# A nanobody against a SURP motif protein

The target was a SURP motif domain-containing protein from Bilateria, possibly just one domain of it. The site was a largely helical surface where aromatic and aliphatic side chains lay among polar and charged ones.

Target sequence: MPSIDVIQTPIEDGKLTTEEVPTTKPSIGIIYPPPEVRNIVDKTASFVARNGPEFENRIRQNEVNNPKFNFLQPTDAYHGYYQHKVEEFKQGRGTL

Starting binder, a 112-residue nanobody: EVQLVESGGGLVQAGGSLRLSCVASGITDDLLDMAWYRQPPGNERDWVATILGSVGFYADSVKGRFTVSRDNAKNTLYLQMNSLEPEDTATYYCWDDMAGIWGQGTLVTVSS

A model of the two together, with the target as the first chain:
């Protein structure tokens, strides 16, 4: 992160001198959910990893109006975290 | 504090039905991630069913015979057990994954 075209960020509530605004294309990062959200995300990921994408689709469809499952939608801020956890559980590295 | 109380167990003849209830107290959120387990006499505790949101997941040994559901207004998880077999004899436990706690269990005995 170059400085003068750069980085950080807390001018009181966000610094930055120039760090927080990207100077390049936005990058995709994993946003960690708070613990209460993380519990249902991790459990769902575990079951999807074990049972396959047809179960993911069932949950997504049946819970479309339930904000607690918004992470199943590609546009949700926690979708990347969810996908990461599914892959971890498929490889046997996830913990609940 | 959260407590789980199971009820509805008893003695039933093979082919019969029972509905188990698990009342959760001290929980203020939806019962989004709860499960039923069972422990046959002299054996380990085995997973039976899990509910995630409104979607149920089942062990192969009970698919098509058991149905998990919940009533959020009553903070209650249910297990409807149909076509019971002697092999279903066990103490049935409710599990709340978010709180990390078990209920006390309710005994189901299925006679031939």
């Amino acid at each position: 992160m170059p400085s003068i075209d750069v980085i950080q960020t807390p001018i009181e509530d966000g610094k930055l001198t120039t760090e927080e605004v990207p100077t390049t294309k936005p990058s995709i990062g994993i946003i960690y959910p708070p613990p209460e959200v993380r519990n249902i995300v991790d459990k769902t990921a575990s079951f999807v990893a074990r049972n396959g994408p047809e179960f993911e689709n069932r949950i997504r469809q049946n819970e479309v109006n339930n904000p607690k499952f918004n992470f199943l939608q590609p546009t949700d801020a926690y979708h990347g975290y969810y996908q990461h956890k599914v892959e971890e559980f498929k490889q046997g590295r996830g913990t609940l | 504090e959260v407590q789980l109380v199971e009820s509805g167990g008893g003695l039933v003849q093979a082919g019969g039905s029972l509905r188990l209830s698990c009342v959760a107290s001290g929980i203020t959120d939806d019962l989004l991630d709860m499960a039923w387990y069972r422990q046959p006499p002299g054996n380990e505790r085995d997973w039976v069913a899990t509910i995630l949101g409104s979607v149920g997941f089942y062990a192969d040994s009970v698919k098509g015979r058991f149905t998990v559901s919940r009533d959020n207004a009553k903070n209650t998880l249910y297990l409807q057990m149909n076509s019971l077999e002697p092999e279903d004899t066990a103490t049935y436990y409710c599990w709340d994954d978010m709180a990390g706690i078990w209920g006390q269990g309710t005994l189901v005995t299925v006679s031939s």

Numbering runs sequentially along each chain, without an antibody scheme. All structures and binding outcomes were computer predictions, and none was measured.

At the start, the binder's CDR2 covered target Phe47, Phe55 and Ile59 and hydrogen-bonded to Glu63, while CDR1 met target Lys43 and Lys68. Each mutant carried one swap in the binder and was compared with the baseline, the best design up to that point.

## 1. Leu52Asn

Leu52Asn was predicted to destabilize the complex. In CDR2, the leucine had rested against target Lys43 and Phe47, and with asparagine no reliable binding mode emerged. A small amide was probably a poor replacement for hydrocarbon on this nonpolar patch.

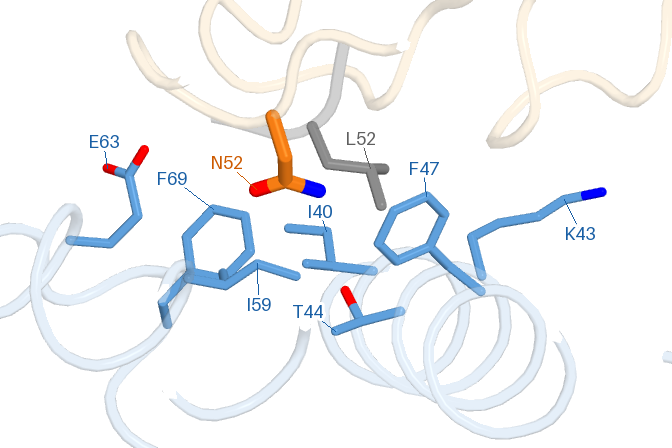
Leu52Asn near target Lys43, Phe47 and Ile59, with the old side chain gray, the new one orange and target residues blue. Throughout, dashed lines are the polar contacts of just the one model drawn; the text follows the consensus of the predictions, so the two can differ.

## 2. Gly56His

Within the binder, Gly56His decreased the computed affinity. This CDR2 glycine had only grazed target Arg58, and the mutant could not be placed with confidence. With so little contact to lose, the cost may have come from the loop itself, since glycine allows backbone angles that other residues resist.

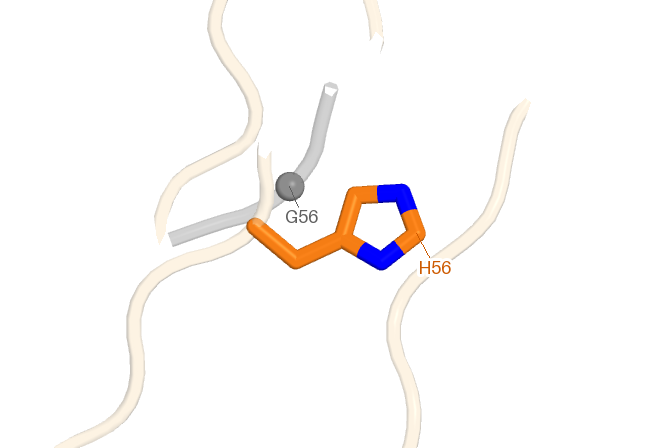
Gly56His, with no target residue near enough to be drawn.

## 3. Thr50Ile

Introducing Thr50Ile into CDR2 lowered the predicted affinity. Threonine had lain against target Phe47, whereas the mutant's position on the target was uncertain. Isoleucine might seem a good partner for a ring, but perhaps it was too large, or the hydroxyl mattered.

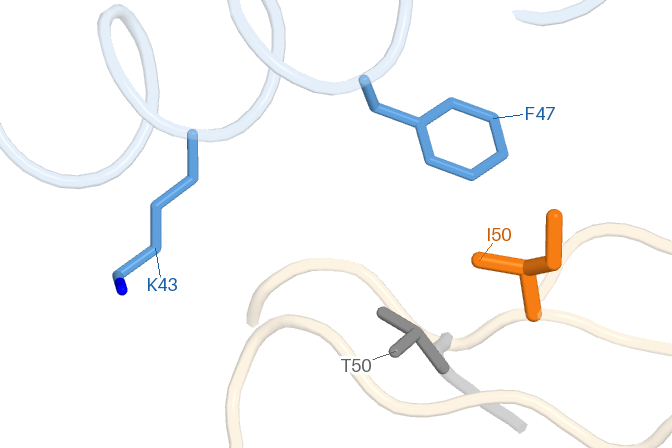
Thr50Ile beside target Lys43 and Phe47.

## 4. Phe57Tyr

Phe57Tyr was expected to make the binder less potent than the baseline. The CDR2 phenylalanine had nestled against target Phe47, Phe55 and Ile59, and tyrosine gave no dependable model of the complex. A hydroxyl on the tip of a rigid ring may have had nowhere suitable to go.

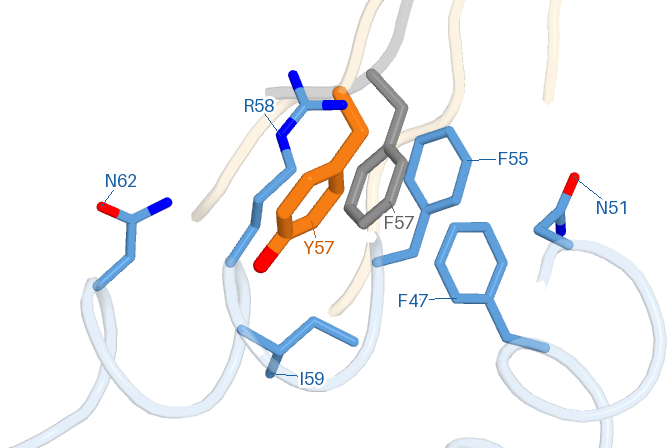
Phe57Tyr among target Phe47, Asn51, Phe55, Arg58 and Ile59.

## 5. Gly53Ala

Gly53Ala left the modelled stability of the complex about unchanged. Glycine in CDR2 had just brushed target Glu63 and Phe69, and alanine made fuller contact with both. The binder shifted, bringing its Met98 against target Asn39, but there was no clear net benefit and the starting design remained the baseline.

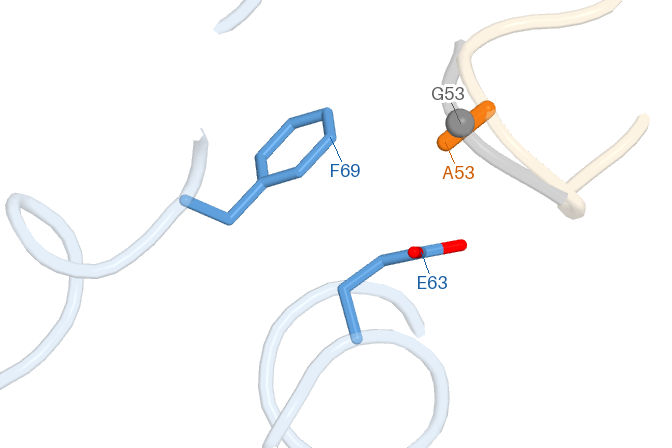
Gly53Ala next to target Glu63 and Phe69.

## 6. Leu32Asp

In CDR1, Leu32Asp decreased the predicted affinity. Leucine had leaned on target Lys68, and the aspartate mutant had no convincing docked arrangement. An acid beside a lysine looks attractive, but the useful partner may have been the lysine's hydrocarbon stem.

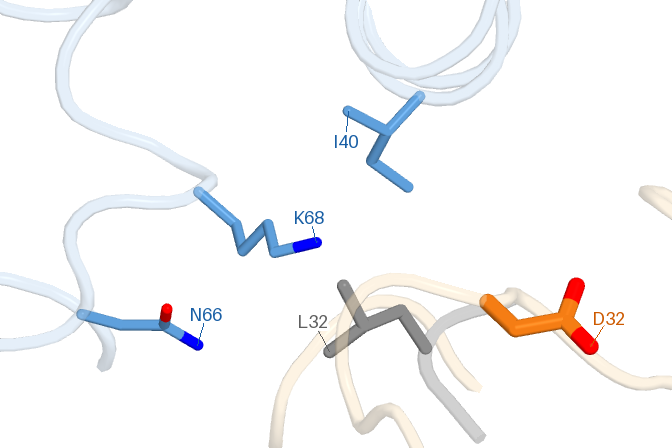
Leu32Asp, laid onto the earlier design's pose, near target Ile40, Asn66 and Lys68.

## 7. Asp33Phe

Introducing Asp33Phe raised the predicted affinity greatly. The CDR1 aspartate had touched target Lys43, while phenylalanine reached both Lys43 and Phe47, plausibly covering nonpolar surface that a short acid could not.

The binder's CDR2 also gained: Leu52 met target Ile59, Val55 met Arg58, and Gly56 formed a backbone hydrogen bond with Arg58. This mutant became the baseline.

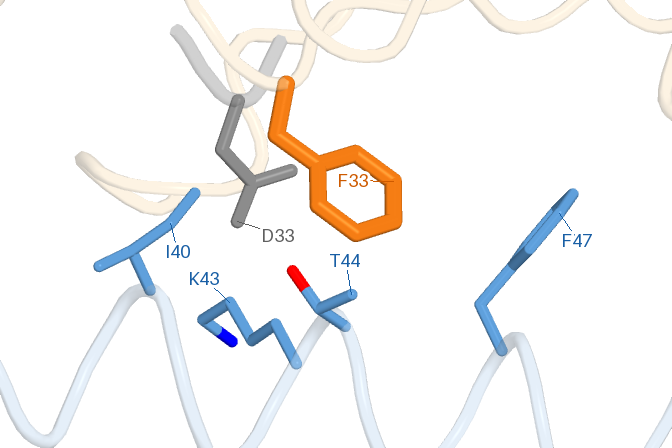
Asp33Phe beside target Ile40, Lys43, Thr44 and Phe47.

## 8. Met98Leu

Met98Leu was expected to make the binder more potent. In the baseline, this CDR3 methionine lay against target Asn39, Ile40 and Lys43. Leucine kept those contacts and added a backbone hydrogen bond with Asn39, while binder Asp97 gained one with Lys43. The shorter, branched side chain may have let the loop settle closer, and the swap was carried forward.

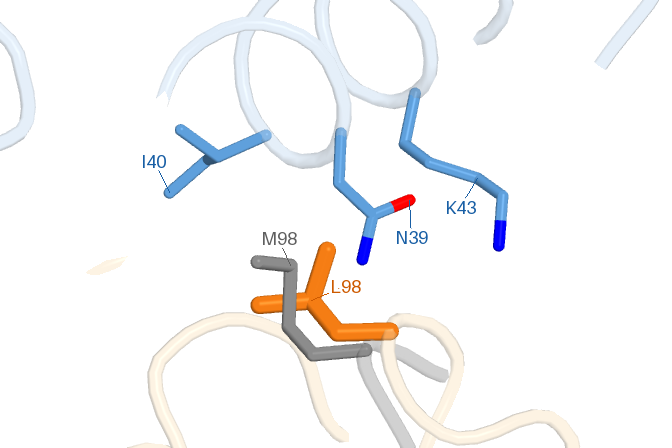
Met98Leu against target Asn39, Ile40 and Lys43.

## 9. Gly56Glu

Gly56Glu strongly destabilized the modelled complex. The backbone hydrogen bond with target Arg58 survived, but the acid formed no salt bridge there, and the binder moved.

Binder Leu32 and Phe33 picked up target Phe69 and Thr44, respectively. However, Val55 left target Arg58, and Asp97 lost its hydrogen bond and salt bridge to Lys43. As with histidine, the loop seemed to prefer glycine.

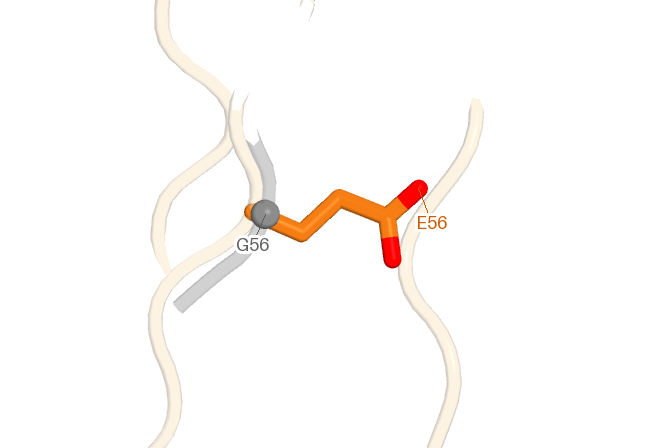
Gly56Glu, with no target residue within drawing range.

## 10. Leu52Arg

The Leu52Arg change sharply decreased the computed affinity. Leucine now contacted target Phe47, Ile59 and Phe69, and arginine let go of Phe69 as the binder shifted. Binder Phe33 traded target Phe47 for Ile40, Thr44 and Phe69, and Leu32 lost Ile40. A long, charged side chain was probably ill suited to these hydrophobic surroundings.

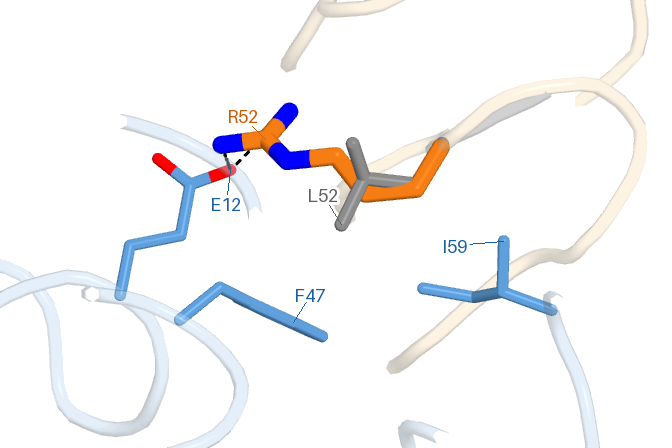
Leu52Arg, with the old binder laid onto the new pose, near target Glu12, Phe47 and Ile59.

## 11. Gly56Trp

Introducing Gly56Trp lowered the predicted affinity. Tryptophan retained the backbone hydrogen bond with target Arg58 but gained nothing with its ring, and binder Leu32 lost target Ile40. Those changes explained little, although the result again fitted a need for glycine's flexibility.

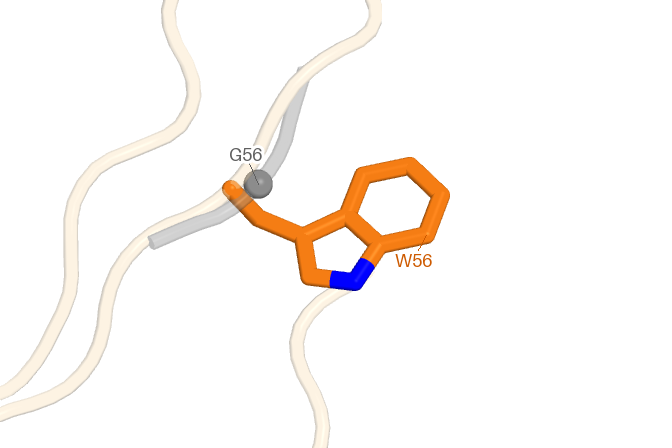
Gly56Trp, with no target residue close enough to appear.

## 12. Gly53Ala

Gly53Ala, now on the Asp33Phe/Met98Leu baseline, was expected to make the binder far less potent. Alanine again pressed on target Glu63 and Phe69, which glycine only skimmed, and the binder shifted. Its Leu32 lost target Ile40, and Asp97 exchanged its backbone hydrogen bond with Lys43 for a packing contact. A methyl tolerated in the starting design apparently disturbed the fit that had developed since.

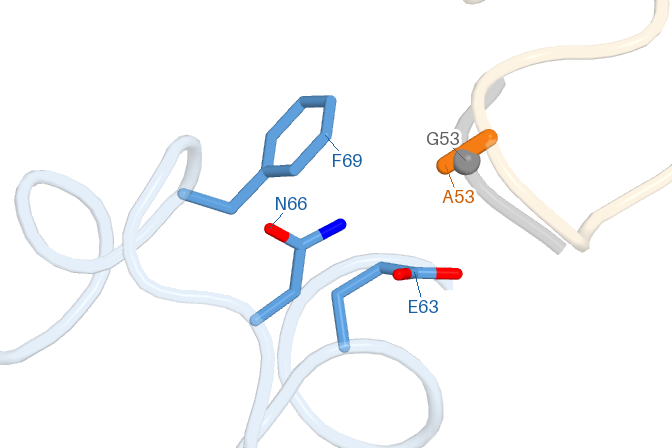
Gly53Ala near target Glu63, Asn66 and Phe69.

## 13. Phe33Met

Phe33Met left the predicted stability essentially as it was. Like phenylalanine, methionine covered target Lys43 and Phe47, and it added a backbone hydrogen bond with Lys43.

In the shifted complex, binder Thr28 hydrogen-bonded to target Asn39, Asp29 formed a salt bridge with Lys43, and Leu52 reached Thr44. In exchange, binder Val55 lost Arg58 and Asp97 lost its polar links to Lys43. Nonpolar bulk seemed to matter more than aromaticity, and Phe33 stayed.

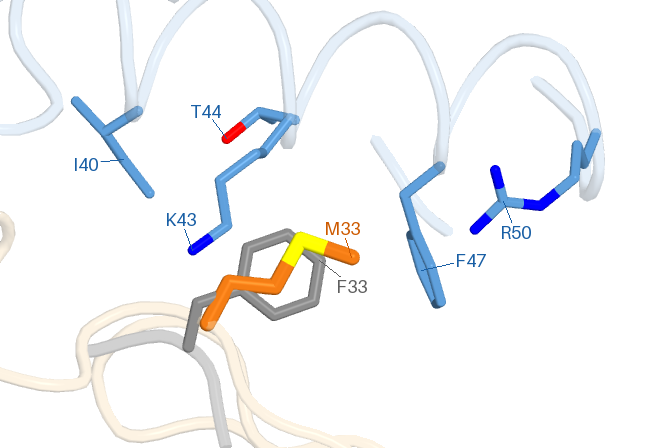
Phe33Met among target Ile40, Lys43, Thr44, Phe47 and Arg50.

## 14. Phe57Gln

Within CDR2, Phe57Gln increased the computed affinity. Phenylalanine had contacted target Phe47, Phe55, Arg58 and Ile59. Glutamine gave up Ile59, stayed against both rings, and hydrogen-bonded to Asn51 and Arg58. Its flexible stem could presumably deliver a polar group where tyrosine's rigid ring, tested on an earlier baseline, could not.

The binder's framework Trp47 gained target Phe47, and Leu52 and Val55 gained Phe55. Meanwhile, binder Leu32 lost Ile40, Leu52 lost Phe47 and Leu98 lost Lys43. The mutant became the baseline.

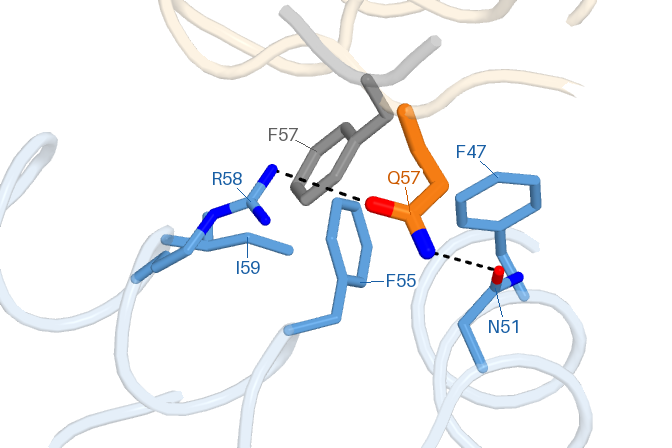
Phe57Gln among target Phe47, Asn51, Phe55, Arg58 and Ile59.

## 15. Asp97Glu

Introducing Asp97Glu into CDR3 raised the predicted affinity. Aspartate had made a backbone hydrogen bond and a salt bridge with target Lys43. Glutamate kept the hydrogen bond but lay against the lysine without the salt bridge. The extra methylene may have improved the fit, though the contacts did not fully explain the gain. The swap was kept.

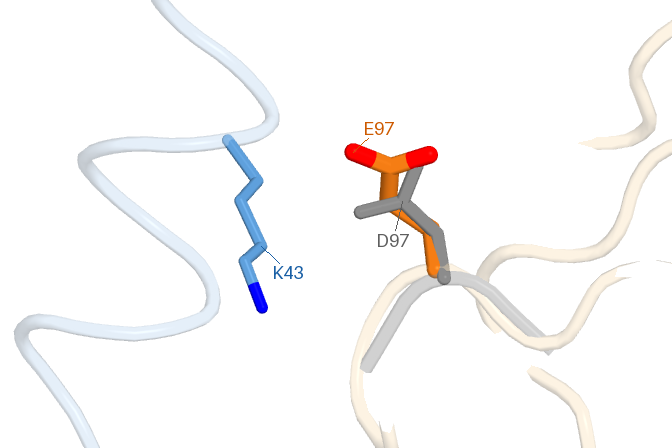
Asp97Glu beside target Lys43.

## 16. Leu52Phe

Leu52Phe was expected to leave the binder much less potent than the baseline. Leucine had sat against target Phe55, Ile59 and Phe69, and phenylalanine exchanged Phe69 for Phe47. Binder Phe33, Trp47 and Gln57 all lost target Phe47, suggesting that the larger ring crowded them out. New contacts from Phe33 to target Ile40 and Phe69, and a salt bridge from binder Asp30 to target Lys68, did not compensate.

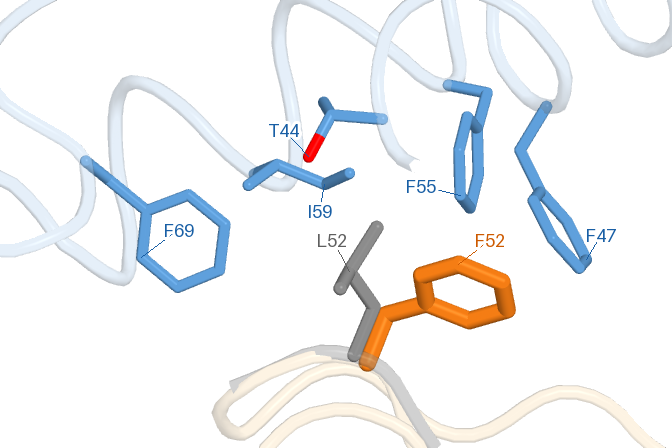
Leu52Phe among target Thr44, Phe47, Phe55, Ile59 and Phe69.

## The resulting design

The best design was Asp33Phe/Phe57Gln/Asp97Glu/Met98Leu, predicted to bind far better than the start and with a confidently modelled interface.

Final sequence: EVQLVESGGGLVQAGGSLRLSCVASGITDDLLFMAWYRQPPGNERDWVATILGSVGQYADSVKGRFTVSRDNAKNTLYLQMNSLEPEDTATYYCWDELAGIWGQGTLVTVSS

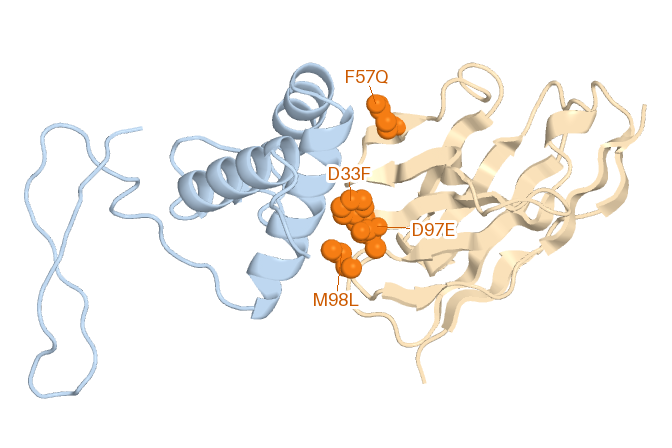
The whole final complex, with the target pale blue, the binder pale orange and side chains that differ from the start as orange spheres.

## What this target wants

The predictions favored surrounding target Phe47 with binder Phe33, Trp47, Thr50 and Gln57. Position 33 needed a sizeable nonpolar side chain, either phenylalanine or methionine. Position 57 did best with a flexible amide that reached target Asn51 and Arg58. Leucine suited position 52, against target Phe55, Ile59 and Phe69, better than smaller polar, charged or aromatic alternatives.

Around this core, the models favored binder Leu32 against target Lys68, Glu97 against Lys43, and Leu98 against Asn39 and Ile40. Binder Ser54 bonded to target Glu63 and Val55 added nonpolar contact, though neither was varied.

They argued for keeping binder Gly53 and Gly56, and against isoleucine at 50 or tyrosine at 57. They also discouraged adding an acid at 32 or 56 merely because a positive target residue lay nearby.